The target is a bacterial YjdM C-terminal domain-containing protein.

Target sequence: MAEDRRVWKDAFGNELKDGDSVTAIKDLKVRGSSSVVKVGTKVKNIRLSEGDHDIDCKIEGFGAMQLKSEYIKKA

Starting minibinder: SAYTKVFDAAMEYRDKYDKDAGDKMKRIIFRQYEYAQSLKSEKEKKELEKKMERLAELAEKKKYKELAESLEKVEKEAEEKEKKANQ

Predicted starting complex, target first:
Amino acid sequence: MAEDRRVWKDAFGNELKDGDSVTAIKDLKVRGSSSVVKVGTKVKNIRLSEGDHDIDCKIEGFGAMQLKSEYIKKA
Amino acid sequence: SAYTKVFDAAMEYRDKYDKDAGDKMKRIIFRQYEYAQSLKSEKEKKELEKKMERLAELAEKKKYKELAESLEKVEKEAEEKEKKANQ
Repeated sequence: MAEDRRVWKDAFGNELKDGDSVTAIKDLKVRGSSSVVKVGTKVKNIRLSEGDHDIDCKIEGFGAMQLKSEYIKKA
Repeated sequence: SAYTKVFDAAMEYRDKYDKDAGDKMKRIIFRQYEYAQSLKSEKEKKELEKKMERLAELAEKKKYKELAESLEKVEKEAEEKEKKANQ
């Protein structure tokens, strides 16, 4: 019987899980800020989300953020 | 940055024209970023930077086939250098 279970994957197809560390693979603009999360920024302890974004996290200097999994790589 | 411009073009190409080619380009682009971070020679860093800026120009002009071909060449060059470094 097929299961309707979502699998979150990084930009390269690696499976993501809560608590993983990831790296930004491109510069990411932050809504409401003039600052940019630079390519190579490391993000720890992610939380997977069902919404139109895939990941909840905290980034130093930016606070709580939401990212799309296609813009990160699993460490 | 040049990496962001090239990556965005790869994602656009993936979404609009060729999923497999675009996905391959994404992998190459980030591998080149990681390779660049590993370089210790300033000469080699500048050479790679020039290559990435040329790739970014192709991306800005939406020359996707030329971009994909150039990315594959840059990856082959990096792979050959990595093999020698590991011997």

Every structure here is computed rather than measured, as is every gain, loss or lack of change in binding.

The first mutant is T4I. Thr4, in the binder's first helix, lies against target Lys26 and Asp27, hydrogen bonding to the aspartate's side chain and backbone. The predicted effect on binding is severely detrimental. No reliable binding mode emerges, probably because isoleucine keeps threonine's branched shape but lacks the hydroxyl that suits this polar loop.

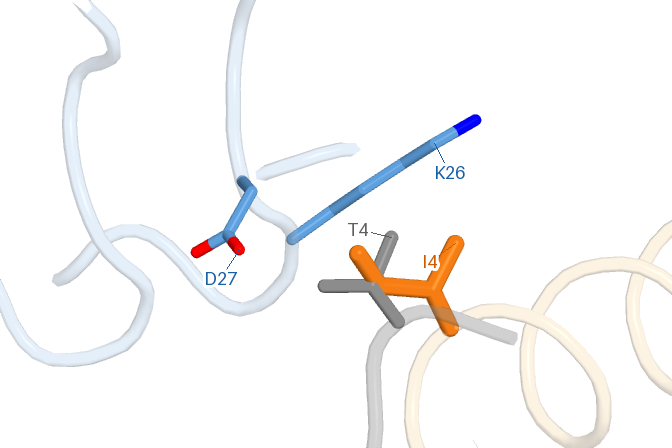
T4I beside target Lys26 and Asp27, with the old side chain gray, the new one orange and target residues blue. These views use one predicted model apiece and draw its polar contacts as dashes; some don't hold up in repeat predictions, and the text doesn't count them.

F30L changes a phenylalanine in the second helix that rests on target Phe12, Ile25 and Lys73. Were the binder to take on this mutation, the expected result would be a large loss of binding. The mutant cannot be placed with confidence. Leucine is still hydrophobic, so I infer that this patch needs the ring's reach or flat shape.

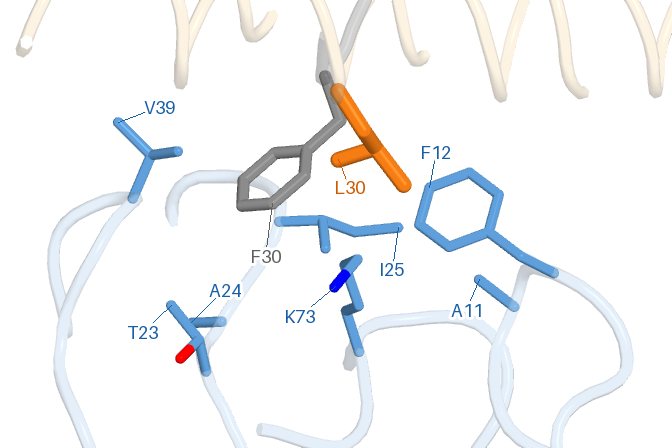
F30L overlaid on the earlier pose, near target Phe12, Ile25 and Lys73.

F7L/F30M/E34K alters that same ring, along with Phe7, which sits against target Ile25 and Lys26, and Glu34, which just grazes target Lys73. This mutant's predicted affinity falls sharply. There is no dependable complex to inspect, and losing Phe30 could be explanation enough.

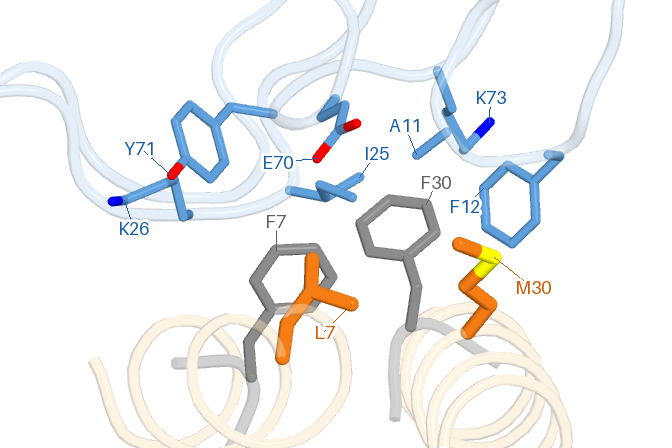
F30M and F7L among target residues including Phe12, Ile25, Lys26 and Lys73.

In R14Y/R27S/F30V, the outgoing residues are Arg14, which forms a salt bridge with target Glu70, Arg27, which leans on target Phe12, and again Phe30. Carrying these, the binder is probably much weaker than the current lead, still the starting design. Its position is uncertain. Giving up a charge pair while shrinking the side chains around Phe12 seems costly, though the mutations cannot be separated.

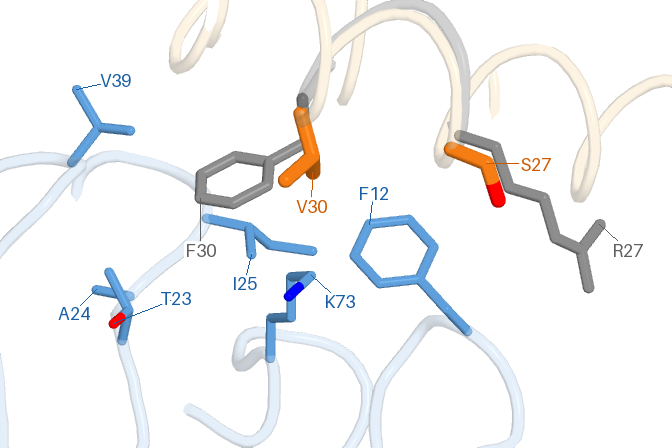
F30V and R27S overlaid on the earlier pose, near target Phe12, Ile25 and Lys73.

F7Y/Y33A adds a hydroxyl to the ring beside target Ile25 and Lys26, and trims Tyr33, which covers target Val39 and Gly40. So here is the prediction: it binds far worse. No convincing pose is found, and either a poorly accommodated hydroxyl or the lost cover over Val39 could be responsible.

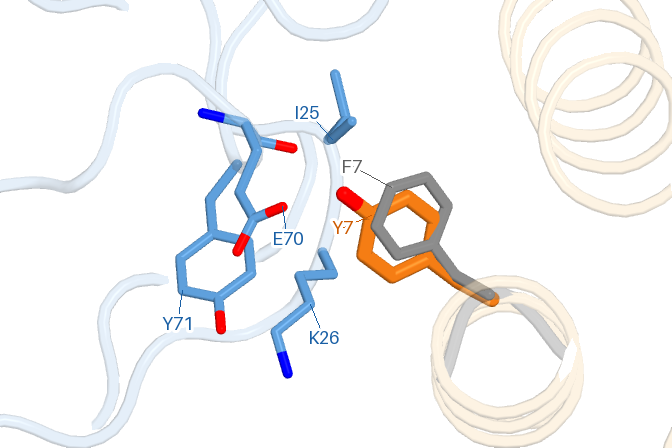
F7Y overlaid on the earlier pose, near target Ile25, Lys26, Glu70 and Tyr71.

K26M/R27K/Y33L lies entirely in the second helix. The binder's Lys26 touches target Ala11 and Phe12 and hydrogen bonds to the Ala11 backbone, while Arg27 meets Phe12 and Tyr33 meets Val39 and Gly40. The computed effect is favorable, and this becomes the current lead.

The new side chains keep the same neighbors, but the binder shifts. Its Arg14 takes over the bond to the Ala11 backbone, Tyr3 reaches target Val39, and Gln37 bonds to the target's Gly40 backbone. Meanwhile the Glu70 salt bridge goes, as does the packing of binder Thr4 on Asp27 and Phe7 on target Lys26. Methionine plausibly suits the nonpolar Ala11 and Phe12 better than a charged lysine, though no mutation is tested alone.

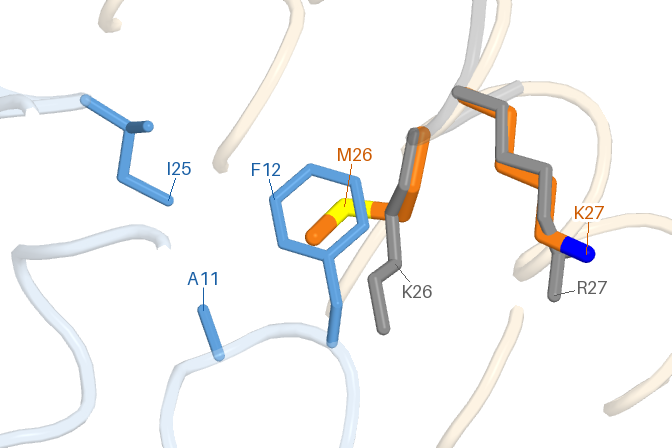
K26M and R27K near target Ala11, Phe12 and Ile25, with the old binder overlaid on the new pose.

Y3V shortens the first-helix tyrosine that now touches target Val39. With this mutation, we would expect essentially no change in binding, and the current lead stays. Valine still reaches Val39; binder Leu33 loses that contact, while Gln37 gains a hydrogen bond to target Lys42. The ring appears dispensable here.

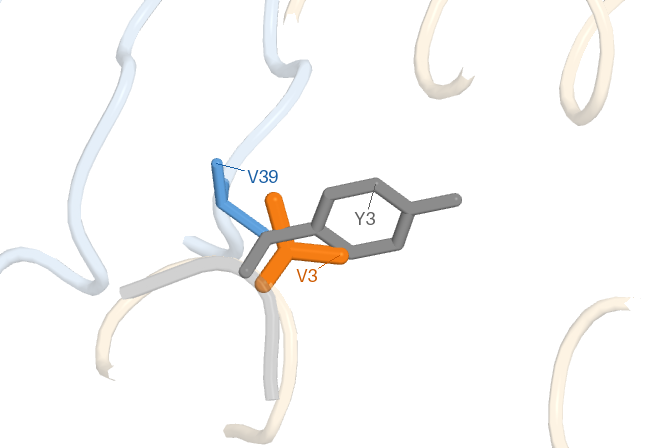
Y3V beside target Val39.

F7M replaces a ring that, in the current lead, lies on target Phe12 and Ile25. Predicted affinity increases, and the mutation is carried forward. Met7 contacts only Ile25, but binder Thr4 regains target Asp27 and Met11 settles on target Tyr71, while Arg14 and Met26 let go of target Ala11. A flexible hydrophobic chain may let the first helix seat more comfortably.

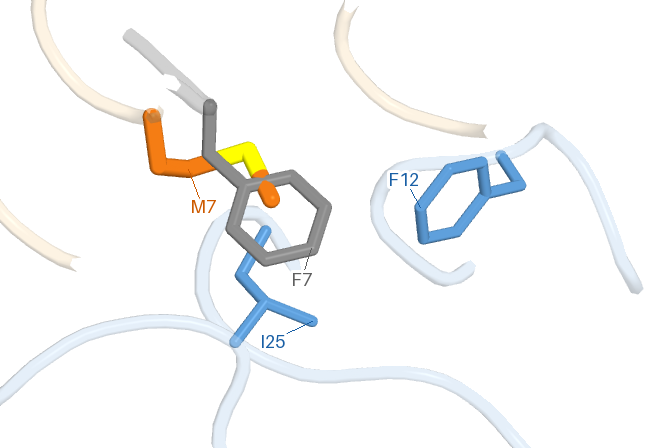
F7M beside target Phe12 and Ile25.

D20E lengthens a second-helix residue that has no lasting contact with the target. The mutant is probably no different a binder from the current lead, which is retained. Glutamate makes no lasting contact either, so a change preserving the charge presumably has little to affect.

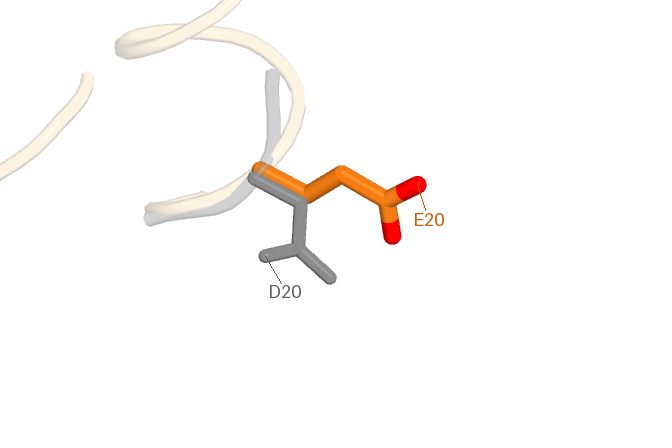
D20E, with no target residue close enough to draw.

M11Q/D23L changes Met11, which rests on target Tyr71, and Asp23, which has no regular partner on the target. The model's verdict is that it binds better, making it the current lead.

Gln11 hydrogen bonds to target Lys26 and to the side chain and backbone of Glu70, and Leu23 joins the cluster around target Phe12. Binder Met7 regains target Lys26, and Arg14 and Met26 return to Ala11, although Thr4 stops packing against Asp27. Both mutations make chemical sense, with an amide between opposite charges and a leucine against an aromatic ring, so either or both may contribute.

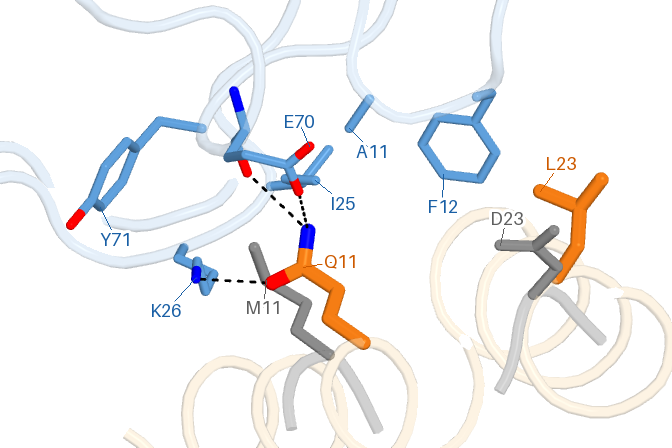
M11Q and D23L among target residues including Phe12, Lys26, Glu70 and Tyr71.

Y3H/F30L/Q37M involves Tyr3 on target Val39, Phe30, now on target Thr23, Ile25 and Lys73, and Gln37, bonded to the target's Gly40 backbone. The predicted effect is detrimental. His3 keeps Val39, but Leu30 touches Phe12 and Lys73 while missing Thr23 and Ile25. Met37 cannot replace the amide's hydrogen bond and only brushes Gly40, which binder Leu33 also loses. Given the earlier F30L result, I suspect the missing ring matters.

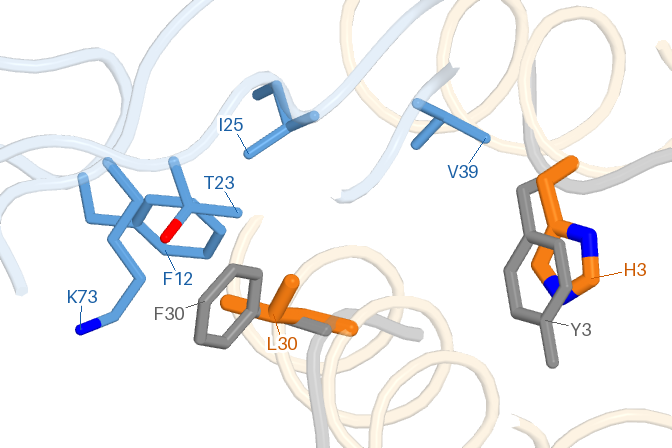
F30L and Y3H near target Phe12, Thr23, Ile25, Val39 and Lys73.

M26I/F30W/L33A alters Met26 on target Ala11 and Phe12, Phe30 on its patch, and Leu33 on target Val39 and Gly40. Adopting these would bring a large predicted loss of binding.

Trp30 keeps the phenylalanine's partners and adds Phe12, but Ile26 loses Ala11 and Ala33 falls short of the target. The binder's Tyr3 also leaves Val39, Leu23 leaves Phe12, and Arg14 loses its bond to Ala11. The larger ring may displace its neighbors, or the other mutations may simply remove too much packing.

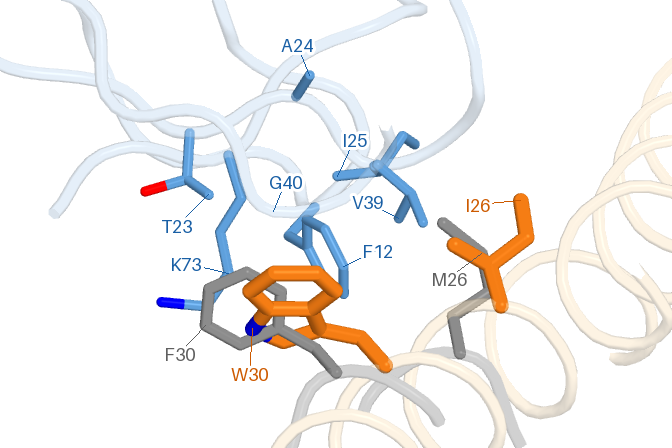
F30W and M26I near target Phe12, Thr23, Ile25 and Lys73.

D8R/Q11L replaces Asp8, which forms a salt bridge with target Lys26, and Gln11, which links that lysine to Glu70. Computed affinity decreases. Arg8 finds no stable partner and Leu11 lies on target Ile25 instead. Binder Thr4 recovers its packing on Asp27, but Ser1 loses a hydrogen bond there and Met7 leaves Lys26. Most likely the lysine is poorly served by a like charge and a side chain unable to hydrogen bond.

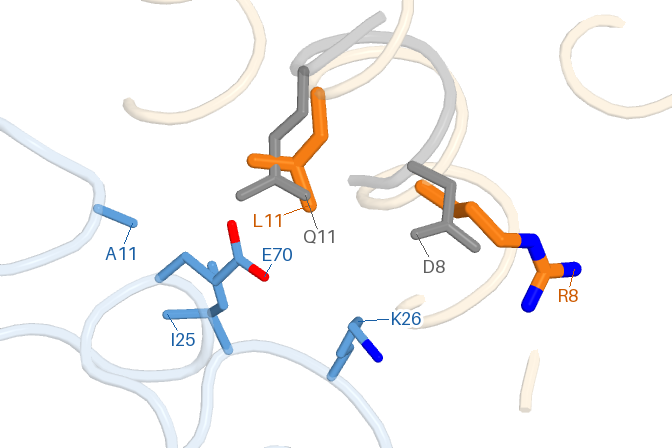
Q11L and D8R near target Ile25, Lys26 and Glu70.

M7A/R14L/L23M changes Met7 on target Ile25 and Lys26, Leu23 on target Phe12, and Arg14, which in the current lead both bonds to the Ala11 backbone and pairs with Glu70. This is probably a far weaker binder. No trustworthy pose remains. Alanine's short reach and the loss of arginine's polar interactions are both plausible causes.

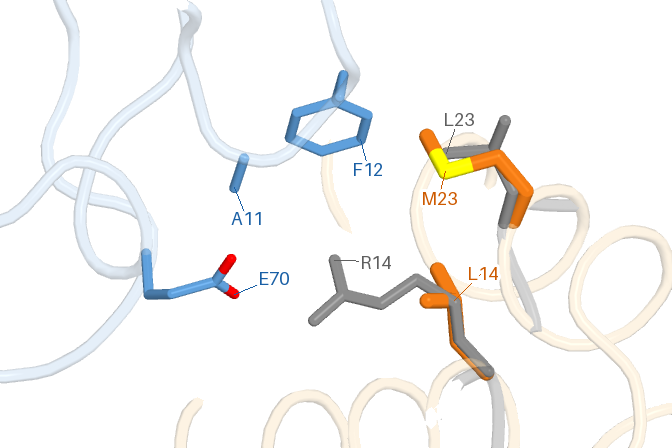
L23M and R14L overlaid on the earlier pose, near target Ala11, Phe12 and Glu70.

K27Q removes the charge from a binder side chain lying against target Phe12. The prediction here is that it binds about the same, so the current lead stands. Gln27 makes the same contact, suggesting that the chain's carbons matter more than its charge.

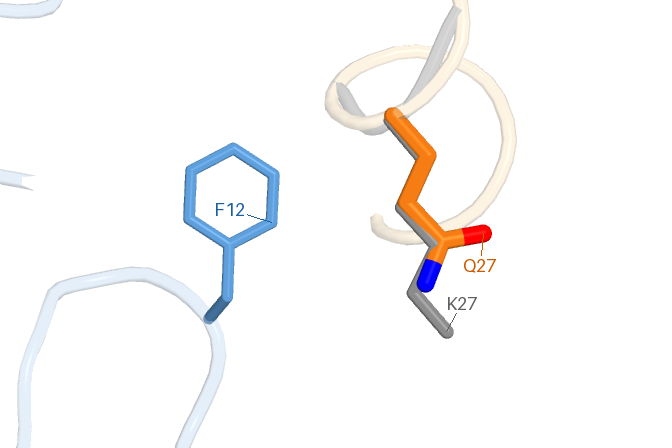
K27Q beside target Phe12.

Q11E/R14K/L33H alters Gln11, bonded to target Lys26 and Glu70, Arg14, bonded to Ala11 and Glu70, and Leu33, on Val39 and Gly40. The computed effect is strongly detrimental.

The binder moves. Glu11 forms a salt bridge with Lys26 and bonds to target Tyr71 but abandons Glu70, Lys14 keeps only the salt bridge, and His33 keeps only Val39. Binder Tyr3 gains a bond to the Ile25 backbone, Met26 reaches Tyr71 and Phe30 reaches Phe12, yet Ser1 releases Asp27 and Thr4 no longer packs on Lys26. Repulsion between Glu11 and Glu70 may help pull the helix from its original anchorage.

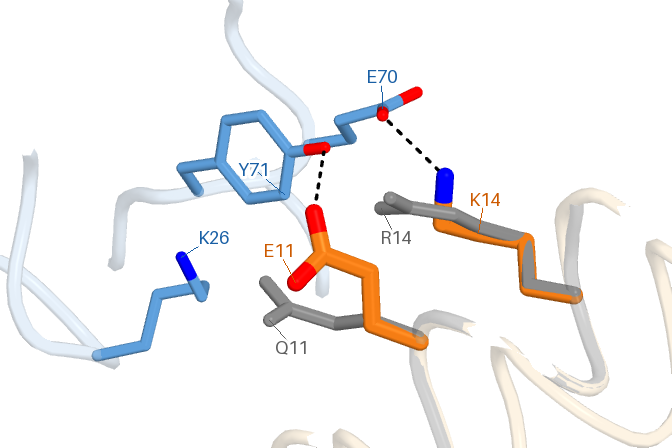
Q11E and R14K near target Lys26, Glu70 and Tyr71, with the old binder overlaid on the new pose.

The best design overall is the lead reached with M11Q/D23L, carrying F7M/M11Q/D23L/K26M/R27K/Y33L. It is predicted to bind far better than the start, with a confidently modelled interface.

Final sequence: SAYTKVMDAAQEYRDKYDKDAGLKMMKIIFRQLEYAQSLKSEKEKKELEKKMERLAELAEKKKYKELAESLEKVEKEAEEKEKKANQ

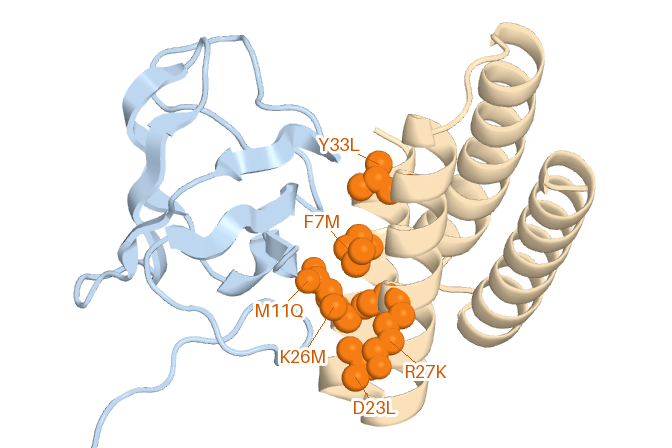
The final complex, with the target pale blue, the binder pale orange and side chains differing from the start as orange spheres.

The predictions favor a largely polar first helix facing the target's charged residues: Ser1 and Thr4 hydrogen bonding to Asp27, Asp8 pairing with Lys26, a neutral Gln11 linking Lys26 to Glu70, and Arg14 reaching Glu70 and the Ala11 backbone. Among these, a flexible Met7 covers target Ile25.

From the second helix they favor hydrophobic packing: Leu23 and Met26 around target Phe12, Phe30 across Thr23, Ile25 and Lys73, and Leu33 over Val39 and Gly40, with Gln37 bonding to the Gly40 backbone. Binder positions 3, 20 and 27 tolerate the substitutions tried singly.

The clearest things to avoid are losing the hydroxyl at binder position 4 and shrinking Phe30. On the weaker evidence of combined mutations, the predictions also disfavor tryptophan at 30, alanine at 7 or 33, a positive charge at 8, and replacing Gln11 or Arg14.